# A minibinder for an MXAN-0049 immunity domain protein

The surface covered in this study belongs to an Immunity MXAN-0049 protein domain-containing protein from Zoogloeaceae. It combines exposed strand edges, hydrophobic patches and loops rich in acidic residues. A 66-residue minibinder lays a single strand along it and rests helices on the neighbouring ground. All structures and changes in binding described here are predictions, and none has been measured.

Target sequence: MSRLIDPNGAGLYAVSHFMTEFKTGHRFDADFVPPLVVQLDPELPNGKLPTFFESPAWIGTRSFHATLLAAGVANVEASPVEMHDDVNNRVIHDYLLLNIVGRVACVDMARSEIRSLGDGMNIIDRLVIDPARVPDLDLFVADEDTDCMIVSERLQRHIAAAGYGDIRFESLD

Starting binder sequence: MKYYEIRSSNGQYTDETRIYDKIQRIYFLNGKREALKKLKEEVREKAKKDKRFSYLLDILKIILGE

Folding the sequences together gives this model.
């Protein structure tokens, strides 16, 4: 199982470059200077690399980005990534930072399963949304939890047809 | 219209890693280190009776450098 870490951080204390939020639902900050530099965790087995990583940001293959473009998705900002693979002494350039520009307040708080952390912070264990709150968008993040990347059924079908073997879709009913 | 959360099923991401990333982004970006210390004490008490909070306590210890 492959994991990305901050090459300048101290392992589990990865507070450096990843403190800049890339899961905001907004355009890149004007101060952002690409490329985003990440490292494959050398202490985990280097298995087959995934179609996309979910941490520290949405980092997906150029093929996955092309699939989104072919589906008519227009609200993704793509930026170069340098992925360091120190075990194999290489730098991987096949991945892009995928910044989703679209933030929708859509979580059905009454039907979702949530653990409160206090101070208005929640962990959503089971995500349920209210479709009536979603505008005409196929790809967006939830305003209530921008770590949740949401696709319409139309886009889900298009991605599934592309035949990626490592993508799952969880119903938000 | 139906909607789905899209997830990687062959990646590094686990429930613990996702929670770690959320806490780290929210608290450190907002300068809330003292709030994290308070939260850790509350989670410690909850973890005595509910194991779902024990791994959250471990994540908070890591983030706080303890």
């Amino acid at each position: 199982m492959s994991r990305l870490i901050d090459p300048n951080g101290a392992g589990l204390y990865a507070v450096s470059h990843f403190m800049t939020e890339f899961k905001t639902g907004h355009r890149f900050d004007a101060d952002f200077v690409p490329p985003l530099v990440v490292q494959l965790d050398p202490e985990l087995p280097n298995g087959k690399l995934p179609t996309f990583f979910e941490s520290p940001a949405w980092i997906g293959t150029r093929s996955f980005h092309a699939t989104l473009l072919a589906a008519g998705v227009a609200n993704v900002e793509a930026s170069p990534v340098e992925m360091h693979d120190d075990v194999n002494n290489r730098v991987i350039h096949d991945y892009l930072l995928l910044n989703i520009v679209g933030r929708v307040a859509c979580v059905d708080m009454a039907r979702s399963e949530i653990r409160s952390l206090g101070d208005g912070m929640n962990i959503i264990d089971r995500l349920v949304i209210d479709p009536a709150r979603v505008p005409d968008l196929d790809l967006f993040v939830a305003d209530e939890d921008t770590d949740c990347m949401i696709v319409s059924e139309r886009l889900q079908r298009h991605i599934a047809a592309a035949g990626y073997g490592d993508i799952r879709f969880e119903s938000l009913d | 219209m139906k909607y789905y959360e899209i997830r990687s099923s062959n990646g590094q991401y686990t429930d613990e890693t996702r929670i770690y990333d959320k806490i780290q982004r929210i608290y450190f970006l907002n300068g809330k280190r003292e709030a994290l210390k308070k939260l850790k004490e509350e989670v410690r008490e909850k973890a005595k009776k509910d194991k779902r909070f024990s791994y959250l306590l471990d994540i908070l210890k890591i983030i706080l450098g303890e």

In the starting model, the binder's strand forms backbone hydrogen bonds with target residues including Met149, Val151, Arg168 and Glu170. Binder Tyr3 lies against the target's Ile129, Pro131, Val134, Phe140 and Ile150, while binder Ile6 nestles among Phe52, Phe64, Met149, Val151, Ile167 and Phe169.

Each design makes one substitution in the binder and is compared with the reference, the best design up to that point.

## Asn10 to Val

Asn10 to Val yields a binder predicted to be equivalent to the reference. In the loop after the binder's strand, asparagine only grazes target Pro50, whereas valine rests against both Pro50 and Asp166. A nonpolar group suits proline but offers little to a carboxylate, which may explain the lack of gain. Asn10 stays.

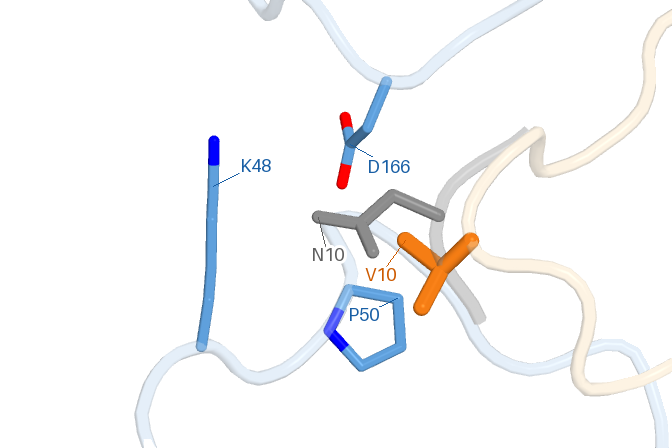
Asn10 to Val near target Lys48, Pro50 and Asp166, with the old side chain gray, the new one orange and target residues blue. Here and below, any dashes link polar atoms that lie close in one sampled model; the description keeps to bonds found in a majority of the models.

## Tyr4 to Leu

With Tyr4 changed to Leu, interaction with the target is expected to be unaffected. This strand position loses its hydrogen bond to target Glu153 and its contact with Ser171, but keeps the backbone bond to Val151 and still touches Glu153, Gln156, Phe169 and Glu170. Leucine apparently covers enough of the same surface to stand in for the ring. The reference is unchanged.

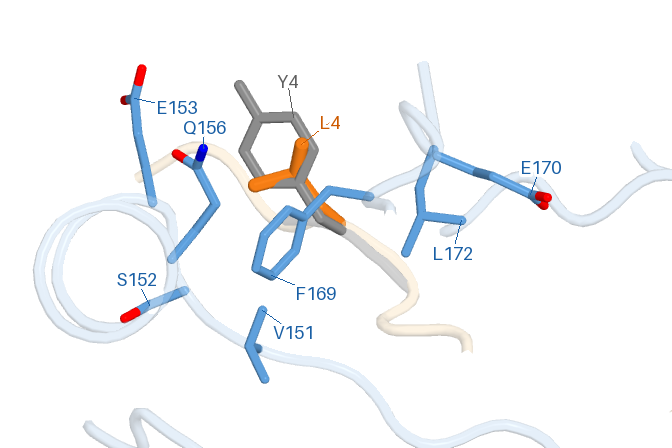
Tyr4 to Leu among target Val151, Glu153, Gln156, Phe169 and Glu170.

## Phe53 to Trp

Changing Phe53 to Trp does essentially nothing to predicted binding. Phenylalanine, in the third helix, has no lasting contact with the target, and the larger indole reaches target Arg115 and Leu117. Elsewhere, binder Phe28 loses touch with target Met19, so gains and losses may cancel. Phe53 is retained.

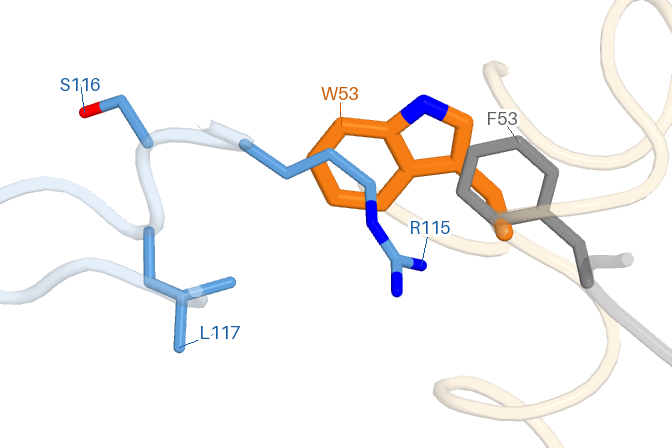
Phe53 to Trp beside target Arg115, Ser116 and Leu117.

## Thr17 to Leu

Thr17 to Leu is predicted to bind more tightly than the reference. Threonine, in the first helix, scarcely reaches target Ser55, while leucine lies against target Arg3, whose long aliphatic stem can partner a nonpolar group. Binder Lys32, Ala35 and Leu39 also gain contacts with target Met121, Leu117 and Ile123, respectively, so the benefit may be spread across the interface. This design becomes the reference.

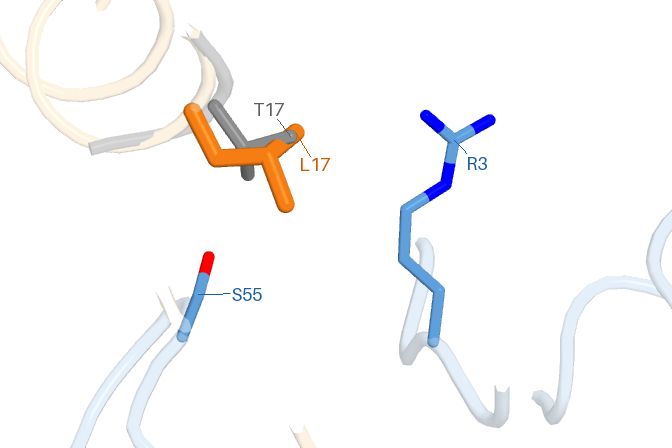
Thr17 to Leu with target Arg3 and Ser55.

## Ile19 to Glu

Ile19 to Glu, applied to the new reference, yields a tighter binder in the prediction. Isoleucine at this first-helix position makes no persistent contact, but glutamate forms a salt bridge with target Arg115, at the price of approaching the like-charged Asp125.

The binder also shifts on the target. Its Ile6 reaches target Ile159, and its Ser8 gains hydrogen bonds to target Asp166 and the Thr51 backbone, while its Tyr4 loses the bond to target Glu153. Both the charge pair and the new seating plausibly contribute. Glu19 is carried forward.

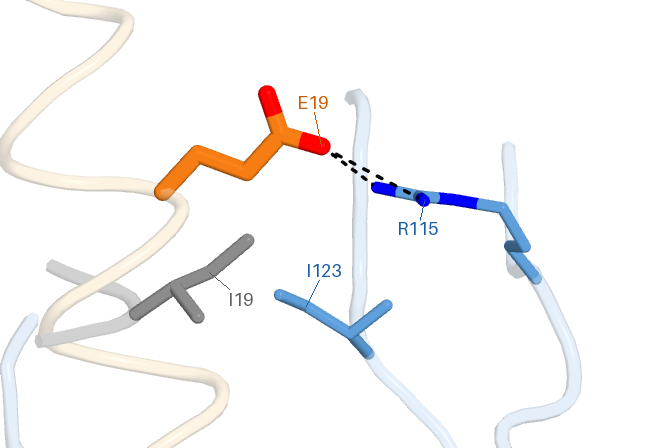
Ile19 to Glu near target Arg115 and Ile123.

## Ser8 to Trp

With Ser8 changed to Trp, interaction with the target is predicted to be disfavoured. At the end of the binder's strand, serine hydrogen-bonds to target Asp166 and to the backbone of Thr51 and Phe52. Tryptophan gives up these bonds, lying against target Pro50, Glu54 and Asp166 and making a backbone bond to Glu54 instead. Nearby, binder Asn10 loses its bonds to target Asn46 and Lys48. A small hydroxyl seems to fit this polar niche better than a bulky ring, and Ser8 stays.

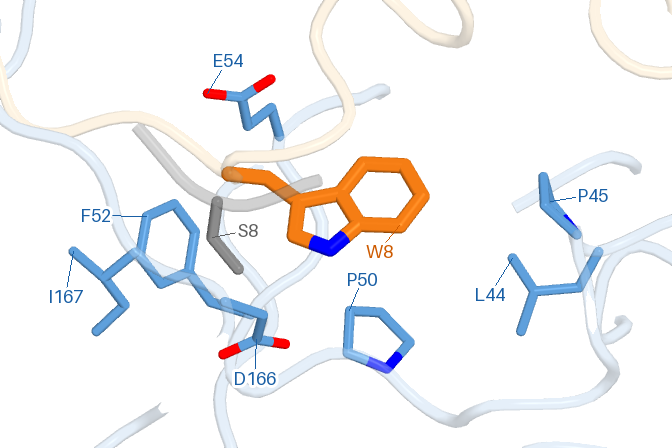
Ser8 to Trp amid target Pro50, Phe52, Glu54 and Asp166.

## Ser54 to Arg

Changing Ser54 to Arg improves predicted binding. Serine, in the third helix, only brushes target Glu43, whereas arginine forms a salt bridge with it. Meanwhile, the bridge between binder Asp58 and target Arg3 disappears. The new pair is chemically complementary, although this comparison alone cannot establish it as the source of the gain. Arg54 joins Leu17 and Glu19 in the reference.

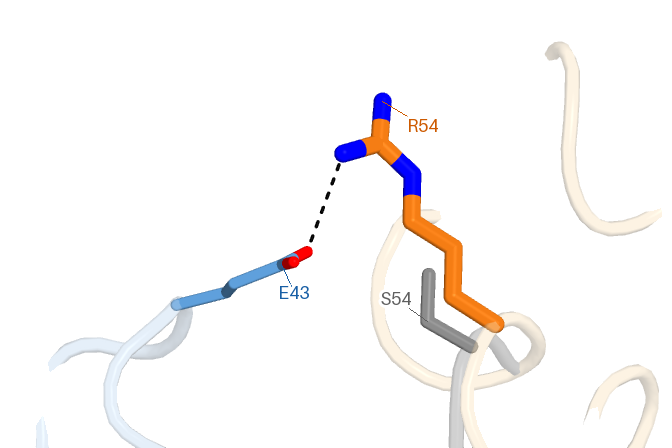
Ser54 to Arg opposite target Glu43.

## Lys22 to Leu

Lys22 to Leu is predicted to bind far more loosely than the reference. From the first helix, lysine touches target Ile123 and Asp147 and forms a salt bridge with Asp145. Leucine keeps only the Asp147 contact, and binder Ile6 also loses target Ile159. The likely problem is an uncharged, greasy group facing an acidic loop that previously had a positive partner here. Lys22 is kept.

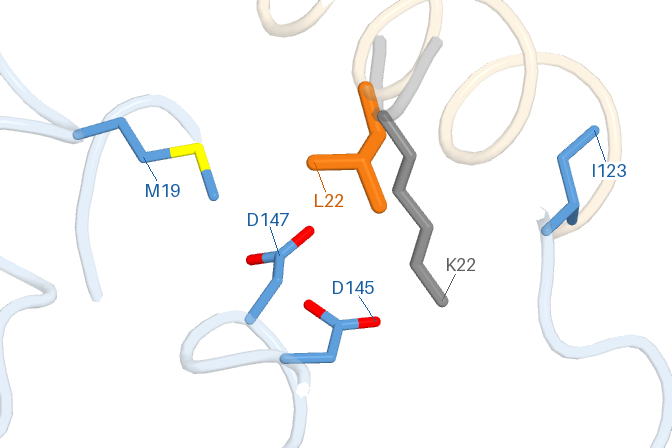
Lys22 to Leu near target Met19, Ile123, Asp145 and Asp147.

## Lys51 to Gly

Lys51 to Gly yields a binder whose computed binding matches the reference. Removing this third-helix side chain ends its contact with target Leu44, and binder Arg52 loses Leu44 too. Binder Tyr55, however, gains a hydrogen bond to target Ser55. The Leu44 contact appears dispensable or easily offset. The substitution is not adopted.

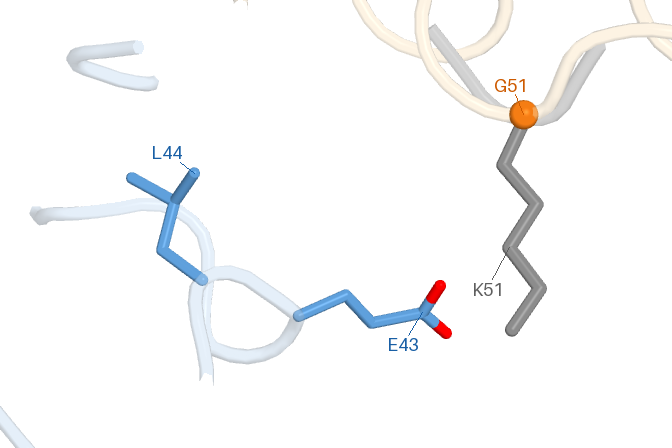
Lys51 to Gly beside target Glu43 and Leu44.

## Glu19 to Asp

With Glu19 changed to Asp, the modelled interaction is unaffected. The shorter acid still pairs with target Arg115 and still lies near Asp125. Given that glutamate outperforms isoleucine here, negative charge seems to matter more than exact reach. Glu19 remains.

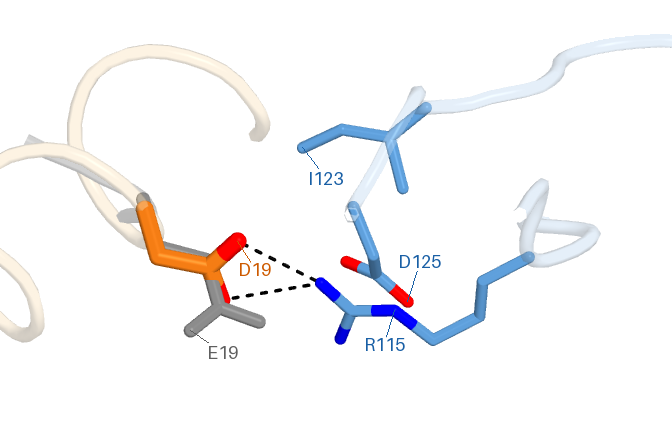
Glu19 to Asp with target Arg115, Ile123 and Asp125.

## Arg54 to Asn

Changing Arg54 to Asn does essentially nothing to expected binding. The salt bridge to target Glu43 gives way to a glancing contact, and binder Tyr55 gains a hydrogen bond to target Ser55. Since asparagine matches arginine without the bridge, that charge pair is evidently not required, and the contacts do not fully explain arginine's advantage over serine. The reference keeps Arg54.

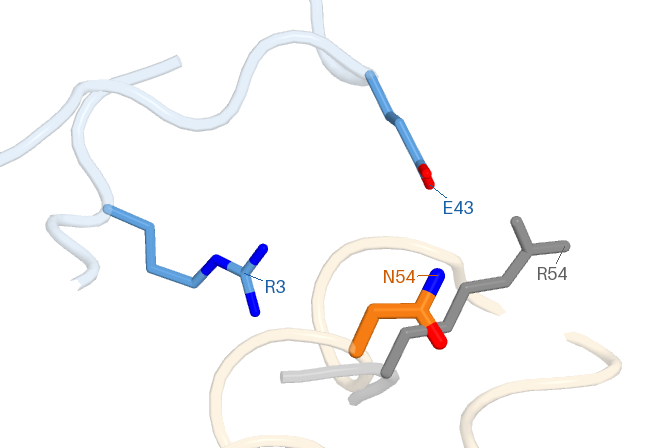
Arg54 to Asn with target Arg3 and Glu43.

## Tyr27 to His

Tyr27 to His is predicted to be much looser than the reference. Tyrosine, late in the first helix, spans target Leu117 and Met121, while histidine touches only Met121. Farther away, binder Ser8 loses its hydrogen bonds to target Thr51 and Asp166. The smaller, more polar ring probably covers this hydrophobic patch poorly and may alter how the binder sits. Tyr27 stays.

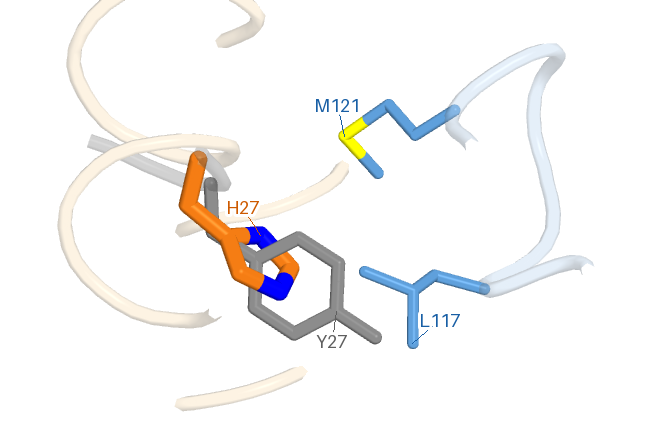
Tyr27 to His against target Leu117 and Met121.

## Asn30 to Phe

Asn30 to Phe yields a far looser binder in the prediction. Both side chains touch target Met121 from the end of the first helix, so the local contacts do not explain the drop. On the binder's strand, Glu5 loses target Leu172, Ile6 loses Ile159, and Arg7 loses its salt bridge to Glu170. The bulky ring may force an adjustment that spreads across the interface. Asn30 is retained.

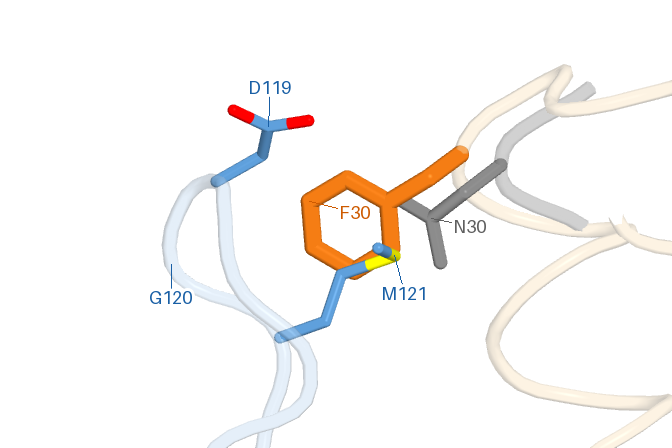
Asn30 to Phe beside target Asp119, Gly120 and Met121.

## Ile62 to Leu

With Ile62 changed to Leu, binding is expected to be unaffected. Isoleucine, in the third helix, meets target Gly11, Leu12 and Val15, and leucine keeps Gly11 and Val15. The patch seems to accept either shape of aliphatic side chain. The reference is unchanged.

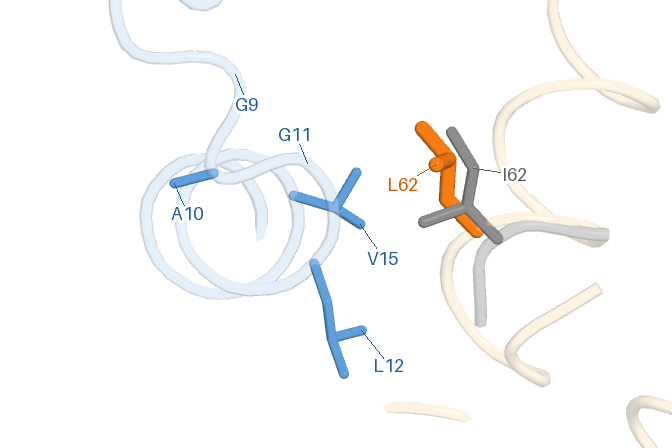
Ile62 to Leu against target Gly11, Leu12 and Val15.

## Arg18 to Asp

Changing Arg18 to Asp sharply reduces predicted binding. Arginine reaches from the first helix to hydrogen-bond with the backbone of target Asp147, whereas aspartate makes no stable contact. Binder Arg7 also loses its salt bridge to target Glu170. Aspartate is short, cannot donate that hydrogen bond and brings negative charge toward an acidic loop, all of which may count against it. Arg18 stays.

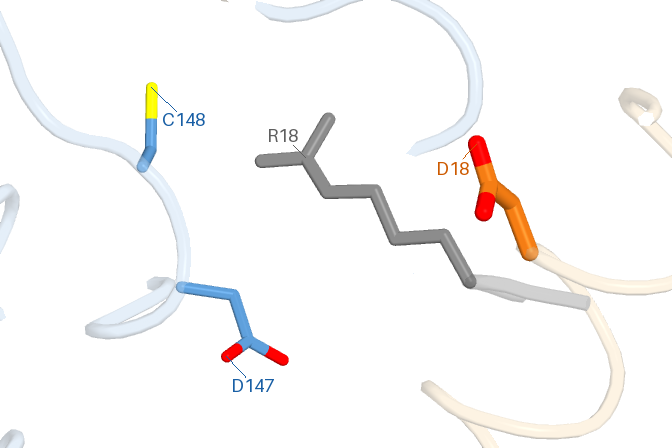
Arg18 to Asp near target Asp147 and Cys148.

## Asp21 to Leu

Asp21 to Leu is predicted to be looser than the reference. This first-helix aspartate forms a salt bridge with target Arg3, which leucine replaces with only a faint touch on target Ser55. Binder Ser8 also loses its bonds to target Thr51 and Asp166. Although leucine serves well beside Arg3 at position 17, here it seems to remove a useful charge pair for little return. Asp21 is kept.

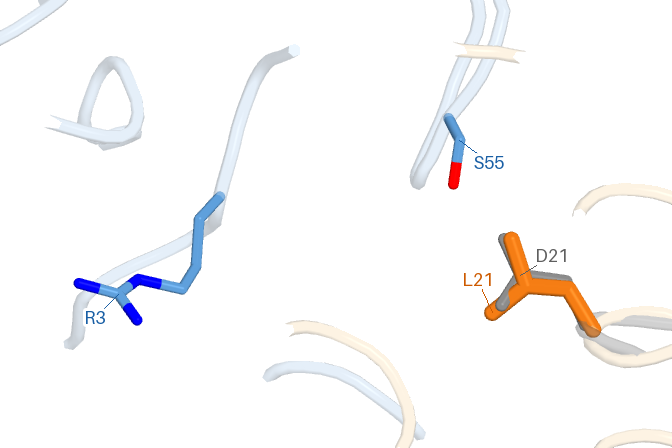
Asp21 to Leu with target Arg3 and Ser55.

## Glu5 to Tyr

Glu5 to Tyr yields a binder predicted to be much looser than the reference. Locally the exchange looks harmless: this strand position keeps its contacts with target Cys148 and Leu172 and its backbone bond to Glu170, and it no longer sets an acid beside Glu170. However, binder Ile6 loses target Ile159, and binder Ser8 loses its bonds to target Thr51 and Asp166. Accommodating the ring may unsettle the strand, outweighing any relief from repulsion. Glu5 remains.

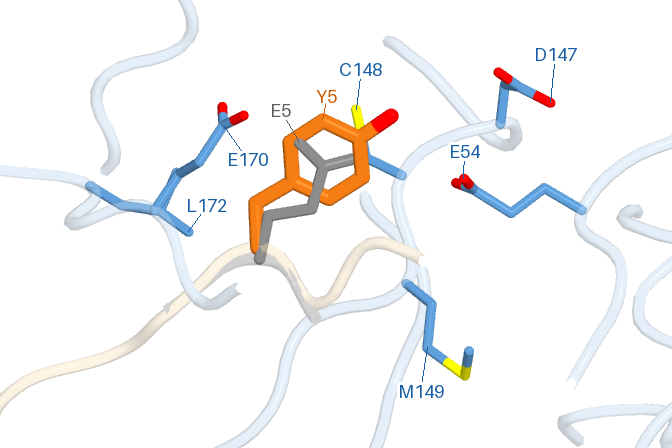
Glu5 to Tyr near target Cys148, Met149, Glu170 and Leu172.

## The resulting design

The best design combines Thr17 to Leu, Ile19 to Glu and Ser54 to Arg. It is predicted to bind far better than the starting binder, and its interface is modelled with confidence.

Final binder sequence: MKYYEIRSSNGQYTDELREYDKIQRIYFLNGKREALKKLKEEVREKAKKDKRFRYLLDILKIILGE

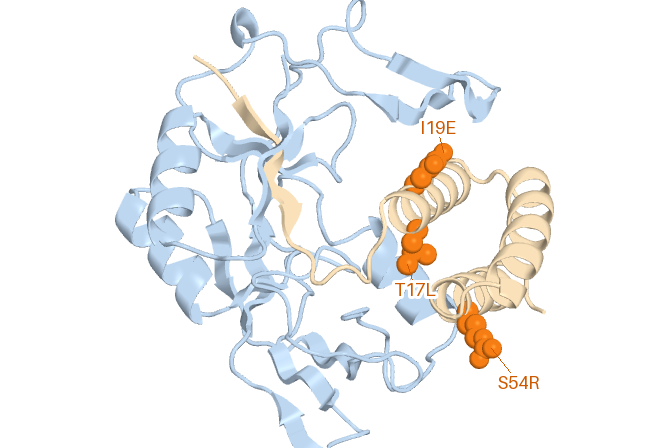
The whole final complex, with the target pale blue, the binder pale orange and side chains that differ from the start as orange spheres.

## What this target wants from a binder

The predictions favour a strand paired with the target's backbone, with binder Tyr3 and Ile6 set into hydrophobic patches, though neither is tested by substitution. Position 4 accepts tyrosine or leucine. Glutamate is preferred to tyrosine at position 5, and a small hydrogen-bonding serine to tryptophan at position 8.

Along the binder's first helix, they favour charges matched to the target. Arg18 and Lys22 face its acidic loop at Asp145 and Asp147, either acid at position 19 meets its Arg115, and Asp21 meets its Arg3. Nonpolar surface helps in particular places, with binder Leu17 against target Arg3 and binder Tyr27 across target Leu117 and Met121.

The third helix is more permissive, tolerating the alternatives tried at positions 51, 53 and 62. At position 54, arginine is favoured over serine, and asparagine does about as well as arginine.

The changes to avoid, according to the predictions, are removing or reversing the first helix's paired charges, replacing Tyr27 with a smaller polar ring, and introducing aromatic bulk at positions 5, 8 or 30. An added contact is most promising when the rest of the interface can accommodate it.